# Editing an antibody Fv against a plant HMA domain

The chemical problem at this site is that charged side chains, aromatic rings and exposed backbone all need partners within one patch. The target, an HMA domain-containing protein from a flowering plant (Magnoliopsida), presents lysines and arginines alongside a tyrosine-bearing loop. The binder is an antibody Fv. All structures and binding effects here are computed estimates that only experiment could confirm.

Target sequence: MADMQIVLSGRKIEAQYVEMKVPLYSYGCEKKIKKALLHLKGIHSVQVDYHQQKVTVWGICNREDVLAAVRKKRRAARF

Starting design: VH: EVQLEESGPELVKPGASVKISCKASGYTSDPRLFNWLRQKPGQGLEWIGWVYDDLKGANEKFKDKATLTADTSSSIVYMHLSSLTSDDNAVYFCTRQKKYLNFYYWGEGTLLTVSS VL: DILMTQTPLSLPVSLGDQASISCRSSQSLLDSDDDSDLEWYLQKPGQSPTLLIYKASTRASGVPDRFSGSGSGTDFTLKISRVEAEDLGVYYCFQSDDEPFTFGAGTKLEVK

Predicted structure:
């Protein structure tokens, strides 16, 4: 079931881990990023790693939508 | 304890370019995230940008003035300032992050004087 | 850009007095959390700035307890309960909630 692909409105939505390099430079940034990602449907977990400057997301999602949500808060973020 | 050593004072002519360096020494497990700031004579502090490896964020005000780069193998960061005018006269500070605090470690500042 | 407005710009005091410095942001610094990305720095004459307060009210390591920060959202205050000679200099509030990062214009704490 974790591998089931769902395609809606021409956008690919599937269960996956999305890993992003994200600059983490304020005490509020972890909560800000987590809150932005939890507004997306299908997000099950978010891990923020200060030491590695990395955010990892597990969920039924479109990976480009996940990155776009993070980039609203941290424009320099990338895969 | 981390220490930041900036390059020394610069006296340059209008229209020139300069490259200011900031070398970090000492051990830390924190990311190599550095900032550059400007303080004009008798004025407050302005943020120029940050650099972390190949990632950077910049104040749009300085997009055509300052270019930030990092040499992660040696813990040195650089700021290249171009097309200098007397408006660029200032002390330039580098800083390094500790535990989400961008401006925890400070360099001594680099005085830039642009004169004809 | 988030505008940070400090008042007063100059604060003459007698040593031993309480001092109070205000900082107002043009936008809420909460960003839907209760924590505020607001810091206070002191720059003594001829020196680099040093961190005093972060998250609006948390003292940095080694900062005396006569310094206290308060406020949230858009209105913040730094108080010094008993001003000492070592406290003289320029105080800056700072936000890292949104780029570009911005400072207040500074408040010069000086002896009457």
């Amino acid at each position: 079931m974790a591998d089931m692909q769902i395609v809606l409105s021409g956008r690919k939505i599937e269960a996956q881990y999305v890993e992003m390099k994200v600059p983490l430079y304020s005490y509020g940034c972890e909560k800000k990023i987590k809150k932005a990602l939890l507004h997306l449907k299908g997000i099950h977990s978010v891990q923020v790693d200060y030491h590695q400057q990395k955010v990892t997301v597990w969920g039924i999602c479109n990976r480009e939508d996940v990155l776009a949500a993070v980039r609203k808060k941290r424009r320099a973020a990338r895969f | 304890e981390v220490q930041l050593e900036e390059s020394g004072p610069e006296l340059v002519k209008p229209g020139a370019s300069v490259k200011i360096s900031c070398k970090a020494s000492g051990y830390t497990s924190d990311p190599r995230l550095f900032n550059w700031l400007r303080q004009k004579p008798g004025q407050g502090l302005e943020w120029i940008g940050w650099v972390y490896d190949d990632l950077k964020g910049a104040n749009e005000k300085f997009k055509d003035k300052a270019t930030l780069t990092a040499d992660t193998s040696s813990s040195i960061v650089y700021m290249h300032l171009s097309s200098l005018t007397s408006d660029d006269n200032a002390v330039y500070f580098c800083t390094r992050q500790k535990k989400y605090l961008n401006f925890y470690y400070w360099g001594e500042g680099t005085l830039l004087t642009v004169s004809s | 850009d988030i505008l940070m407005t400090q008042t007063p710009l100059s604060l003459p005091v007698s040593l031993g007095d309480q001092a109070s410095i205000s900082c107002r942001s043009s936008q809420s610094l909460l960003d839907s959390d209760d924590d505020s990305d607001l810091e206070w720095y002191l720059q003594k004459p001829g020196q680099s700035p040093t961190l005093l307060i972060y998250k609006a009210s948390t003292r940095a390591s080694g900062v005396p307890d006569r310094f206290s920060g308060s406020g949230s959202g858009t209105d913040f205050t730094l108080k010094i309960s008993r001003v000492e000679a070592e406290d003289l200099g320029v105080y800056y509030c700072f936000q890292s909630d949104d780029e570009p990062f911005t400072f207040g214009a500074g408040t010069k704490l000086e002896v009457k």

Binder residues carry H: for the heavy chain or L: for the light chain, and unprefixed residues belong to the target. Numbering is sequential along each chain, not by an antibody scheme. Each candidate makes one edit to the reference, meaning the best design so far, and is compared with it.

Candidate 1. With L:Ser32Asp, the predicted interaction with the target is essentially unaffected. The CDR-L1 serine packs against Lys35, whereas the aspartate only grazes it. A negative charge near a lysine looks attractive, but no salt bridge forms, and the reference keeps its serine.

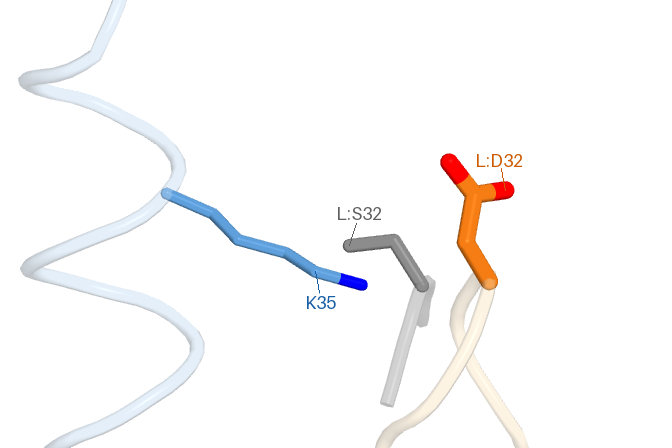
L:Ser32Asp beside target Lys35, with the old side chain in gray, the new one in orange and target residues in blue. Each close-up shows one of several predicted models, with close polar atoms joined by dashes; the text goes by what most predictions agree on, which may be fewer bonds.

Candidate 2. H:Leu55Ile is predicted to bind on a par with the reference. In CDR-H2, either isomer rests against Lys21 and Arg78, while elsewhere H:Tyr100 loses its contact with Cys29. Moving the branch point leaves size and hydrophobicity much the same, which probably explains the tie. Leucine stays.

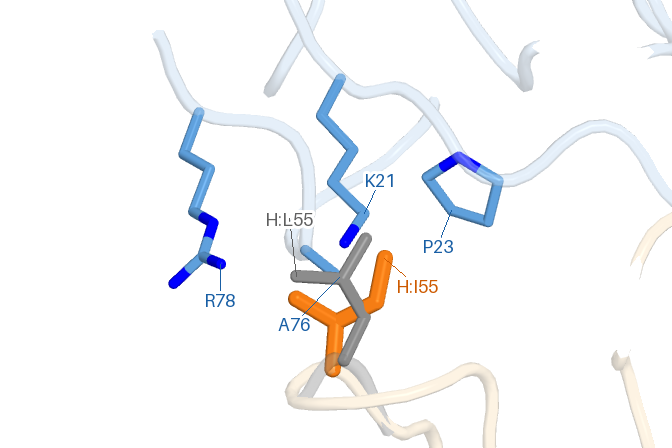
H:Leu55Ile with target Lys21, Pro23, Ala76 and Arg78.

Candidate 3. The short version for L:Ser96Ala: likely no change in binding. Both residues make only glancing contact with Tyr25 and Ser26 from CDR-L3, so the hydroxyl seems to contribute little. L:Asp37 gains packing against Ser26 without a clear benefit, and the edit is not kept.

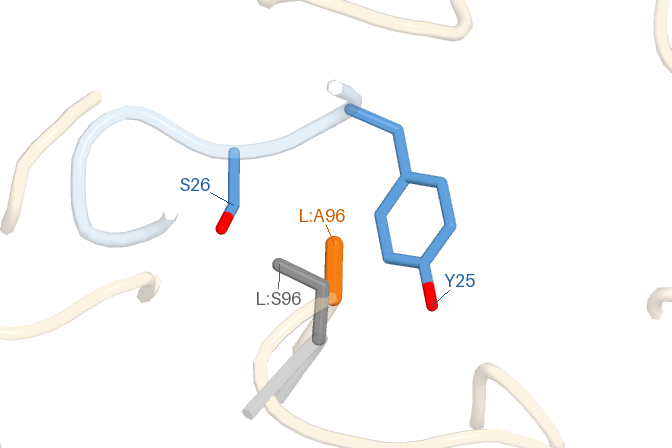
L:Ser96Ala with target Tyr25 and Ser26.

Candidate 4. The model says H:Tyr52Phe leaves the strength of the interface intact. With or without its hydroxyl, this CDR-H2 ring lies against Lys21 and Gln53 on the target's strands. The ring appears to supply what the position contributes, and the reference is unchanged.

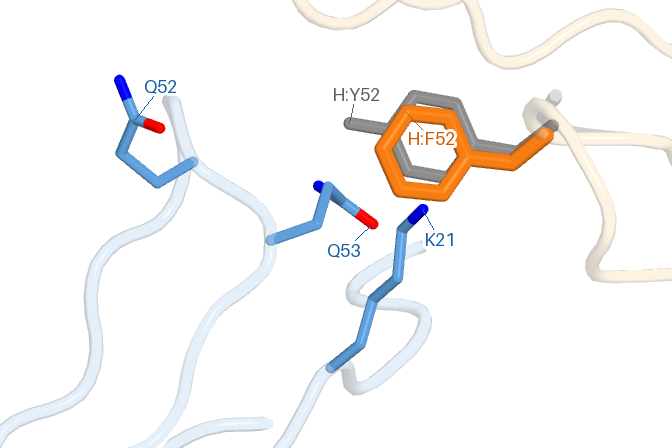
H:Tyr52Phe with target Lys21, Gln52 and Gln53.

Candidate 5. Introduced into the binder, L:Asp31His improves the predicted affinity. The CDR-L1 aspartate only brushes Lys32, while the histidine packs against Tyr27 and Gly28, although L:Asp33 loses its contact with Lys31. Glycine has no side chain, so a flat ring can approach the helix closely there, plausibly offering more than a charge with no firm partner. This candidate becomes the reference.

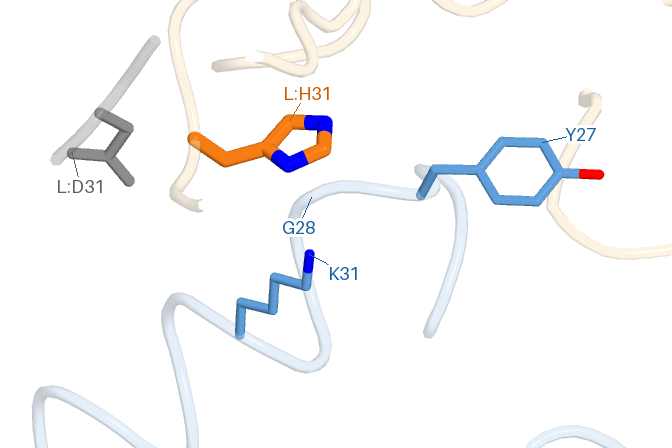
L:Asp31His with target Tyr27, Gly28 and Lys31, the old binder being laid onto the new pose.

Candidate 6. Placed in the new reference, H:Leu55Glu produces a large loss in predicted binding. The glutamate keeps the leucine's packing against Lys21 and Arg78 and adds a salt bridge to Arg78, but H:Asp54 loses its own bridge to Lys21. A third consecutive acid after H:Asp53 and H:Asp54 may crowd the loop with charge, and a carboxylate is costly to strip of water. The edit is dropped.

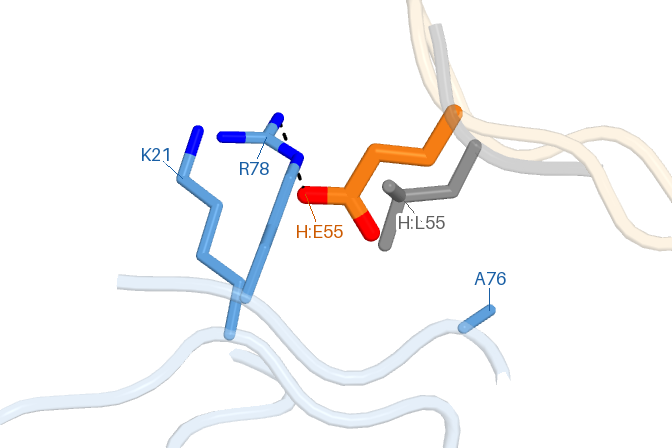
H:Leu55Glu with target Lys21, Ala76 and Arg78.

Candidate 7. With H:Tyr100Phe, the predicted interaction suffers. The CDR-H3 tyrosine packs against Leu24, Ser26, Tyr27 and Tyr50, but phenylalanine retains only Tyr27, and H:Asp30 stops packing against Tyr50. The hydroxyl may help seat the ring, though no specific hydrogen bond accounts for this. Tyrosine stays.

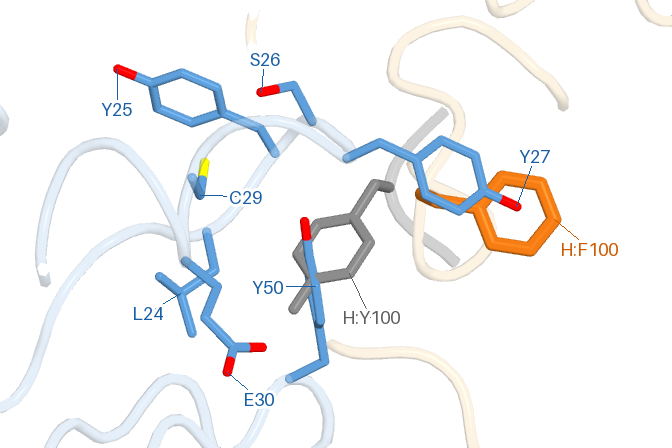
H:Tyr100Phe with the target stretch from Leu24 to Tyr27, plus Cys29, Glu30 and Tyr50.

Candidate 8. H:Tyr100Val is predicted to bind far more loosely than the reference. Valine still reaches Ser26, Tyr27 and Tyr50, but not Leu24. Both H:Asp30 and H:Pro31 lose hold of Tyr50, and a new hydrogen bond from L:Ser96 to the Tyr25 backbone does not compensate. Together with the phenylalanine result, this suggests that the whole tyrosine side chain helps organize the contacts around Tyr50. The edit is discarded.

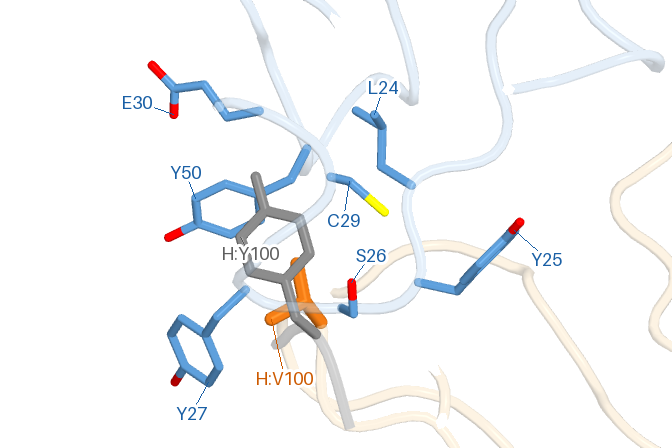
H:Tyr100Val with the target stretch from Leu24 to Tyr27, plus Cys29, Glu30 and Tyr50.

Candidate 9. The short version for L:Tyr54Lys: binding likely stays about the same. The framework tyrosine packs against Tyr27, which the lysine hardly reaches. That contact may be dispensable because H:Tyr100, H:Leu101 and L:Lys55 also flank Tyr27. The reference stands.

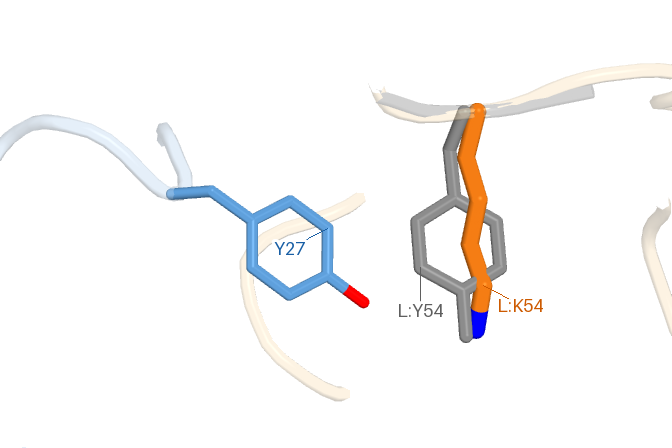
L:Tyr54Lys beside target Tyr27.

Candidate 10. The model says H:Gln97Asn weakens the interface. The CDR-H3 glutamine hydrogen-bonds to the Leu24 backbone and packs against Tyr50. Asparagine gives up both for a hydrogen bond to Tyr50, while H:Tyr100 picks up contact with Tyr25. The same amide on a chain one carbon shorter apparently cannot reach the backbone, so glutamine is retained.

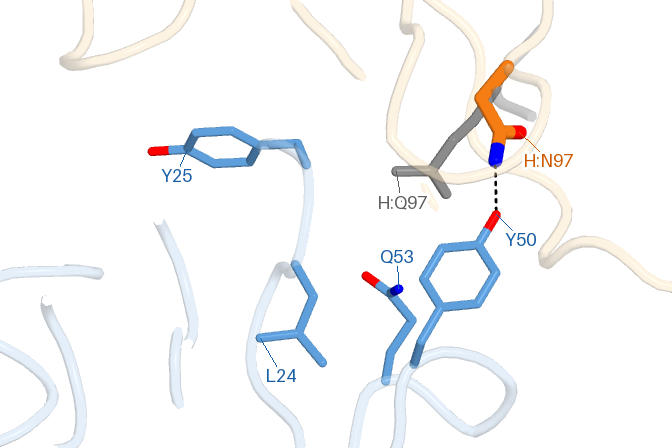
H:Gln97Asn with target Leu24, Tyr25, Tyr50 and Gln53.

Candidate 11. Introduced into the binder, H:Pro31Ile severely compromises the predicted affinity. The CDR-H1 proline nestles against Tyr50, His51 and Gln53, whereas isoleucine only skims His51. The backbone hydrogen bond from H:Ser29 to His51 goes, as does the grip of H:Asp30 on Tyr50. New hydrogen bonds from H:Gln97 to Gln53 and from L:His31 to the Gly28 backbone do not make up for this. Proline restricts its own backbone and probably holds the loop in a fitting shape, so it stays.

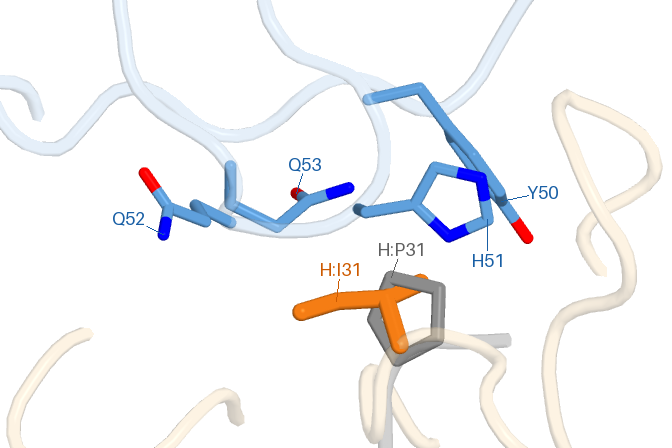
H:Pro31Ile with target Tyr50, His51, Gln52 and Gln53.

Candidate 12. Placed in the reference, H:Leu55Trp produces a gain in predicted binding. Leucine packs against Lys21 and Arg78; tryptophan extends this to Val22, Pro23, Gln53 and Ala76 and hydrogen-bonds to the Ala76 backbone. Its broad ring and NH donor seem to use surface that leucine, isoleucine and glutamate leave uncovered. The salt bridge from H:Asp54 to Lys21 is lost here too, so that loss alone is unlikely to explain the glutamate result. This candidate becomes the reference.

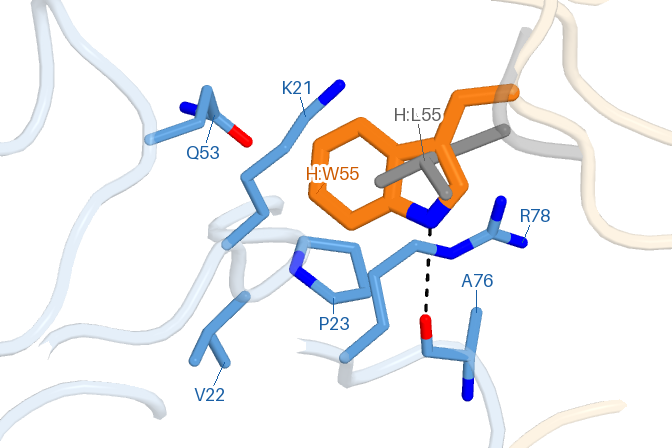
H:Leu55Trp with target Lys21, Val22, Pro23, Gln53, Ala76 and Arg78.

Candidate 13. With L:Phe101Tyr, the predicted interaction suffers badly. Both CDR-L3 rings pack against Tyr25, and the only contact lost is the packing of H:Asp30 against Tyr50. The contacts do not explain so large a drop, though the added hydroxyl may lack room or a partner. Phenylalanine stays.

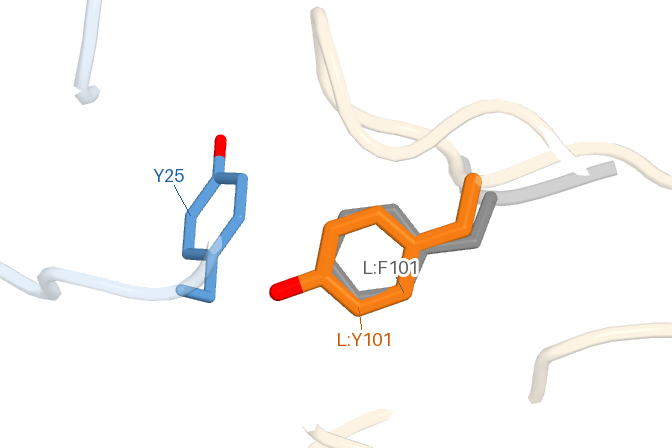
L:Phe101Tyr beside target Tyr25.

Candidate 14. H:Trp50Ile is predicted to bind much more loosely than the reference. This CDR-H2 tryptophan packs against Pro23 and Ala76, while isoleucine touches Tyr25 instead, as H:Tyr100 now also does. H:Trp55 loses both its Gln53 contact and its hydrogen bond to the Ala76 backbone. The large ring at H:50 therefore seems to cover the target and support the other tryptophan at once. The edit is dropped.

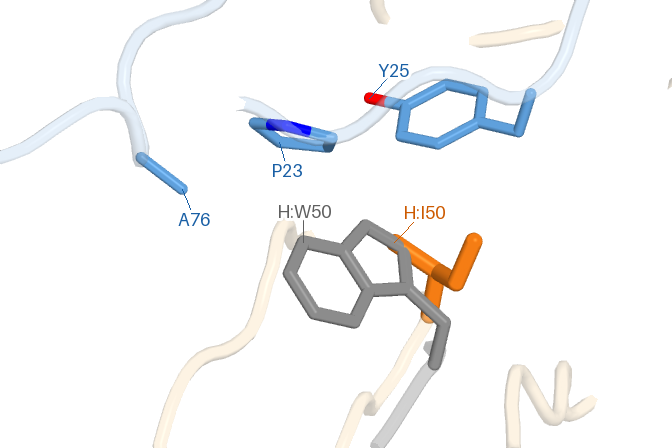
H:Trp50Ile with target Pro23, Tyr25 and Ala76.

Candidate 15. The short version for L:Glu99Phe: likely far worse binding. The CDR-L3 glutamate both packs against Tyr25 and hydrogen-bonds to it, and phenylalanine can only pack. The backbone hydrogen bond from H:Lys99 to Tyr27 also disappears, although H:Tyr100 gains contact with Tyr25. A polar partner appears to serve Tyr25 better here than another ring, and glutamate is retained.

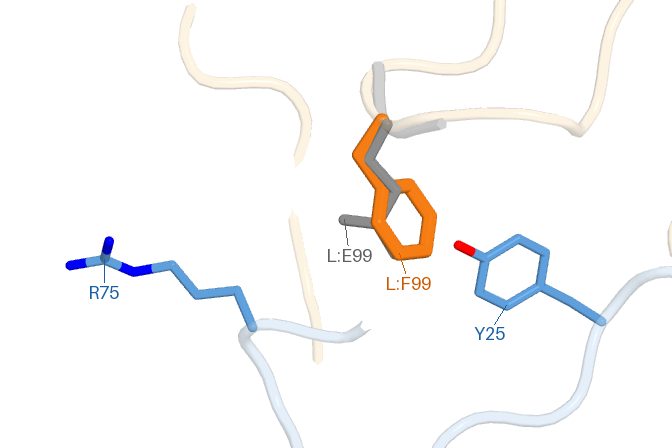
L:Glu99Phe with target Tyr25 and Arg75.

Candidate 16. The model says L:Ser32Asp, now made alongside L:His31 and H:Trp55, leaves binding about where it is. In this reference the serine packs against Lys31 and hydrogen-bonds to it; the aspartate trades both for a faint contact with Lys35. The repeated tie suggests that the position contributes little, and serine stays.

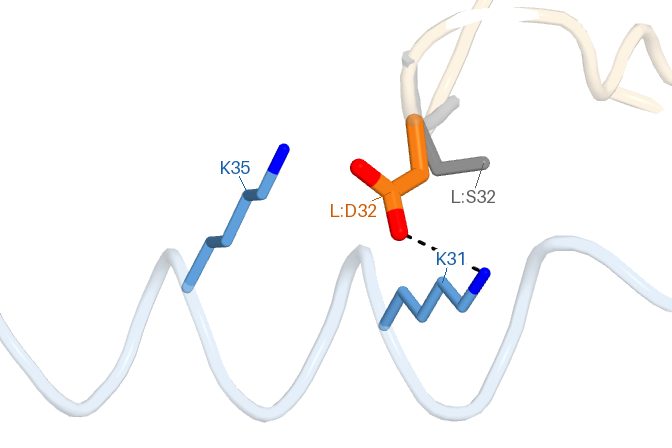
L:Ser32Asp with target Lys31 and Lys35.

Candidate 17. Introduced into the binder, H:Asp30Val compromises the predicted affinity. The CDR-H1 aspartate hydrogen-bonds to Tyr50 and packs against it, whereas valine makes no lasting contact with the target. H:Ser29 loses its backbone bond to His51, and H:Pro31 comes away from Tyr50 and His51. Hydrogen bonds appear from H:Tyr52 to the Gln52 backbone and from H:Gln97 to Gln53, but these seem a poor exchange for the loop's anchor. The edit is not kept.

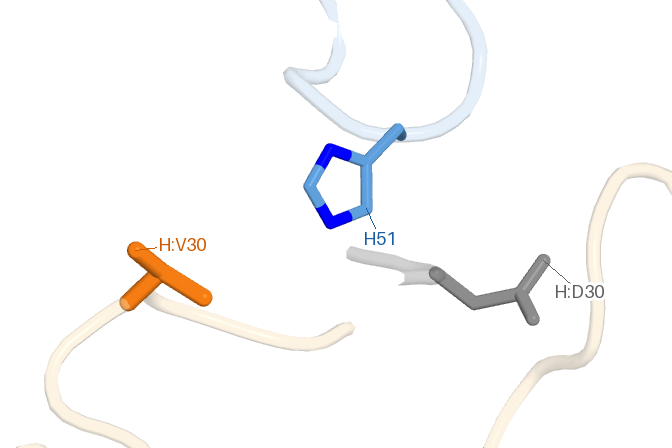
H:Asp30Val with target His51, the old binder being laid onto the new pose.

The best design overall is candidate 12, which carries L:Asp31His and H:Leu55Trp. It is predicted to bind far better than the starting design, and its modelled interface is of moderate confidence.

Final design: VH: EVQLEESGPELVKPGASVKISCKASGYTSDPRLFNWLRQKPGQGLEWIGWVYDDWKGANEKFKDKATLTADTSSSIVYMHLSSLTSDDNAVYFCTRQKKYLNFYYWGEGTLLTVSS VL: DILMTQTPLSLPVSLGDQASISCRSSQSLLHSDDDSDLEWYLQKPGQSPTLLIYKASTRASGVPDRFSGSGSGTDFTLKISRVEAEDLGVYYCFQSDDEPFTFGAGTKLEVK

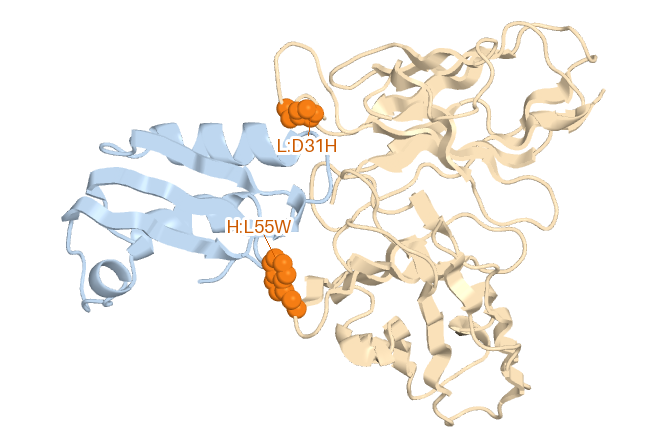
The whole final complex, with the target in pale blue, the binder in pale orange and the side chains changed by L:Asp31His and H:Leu55Trp as orange spheres.

For this target, the predictions favor rings that cover open surface and also bond to its backbone. H:Trp55 does this from Lys21 across Pro23 to Ala76, apparently supported by H:Trp50. L:His31 does it at Gly28, where the final model shows a backbone hydrogen bond as well as packing against Gly28 and Lys32.

Around Tyr50 and the Leu24 to Tyr27 loop, the predictions favor an exact fit: the full tyrosine at H:100, the reach of glutamine at H:97, a hydrogen-bonding aspartate at H:30 and a rigid proline at H:31. Tyr25 is best served by the polar L:Glu99 together with the nonpolar L:Phe101. L:Asp37 and L:Asp97 form salt bridges with Lys32, but neither is edited, so their worth is untested. The substitutions tried at L:32, L:54, L:96 and H:52 make little predicted difference.

The predictions argue against shrinking H:Trp50, H:Gln97 or H:Tyr100, replacing hydrogen-bonding acids with hydrophobic residues, and treating tyrosine and phenylalanine as interchangeable at H:100 or L:101. They also give no support to adding acid simply because the site is basic: aspartate at L:32 gains nothing, and glutamate at H:55 is expected to bind far worse despite its salt bridge.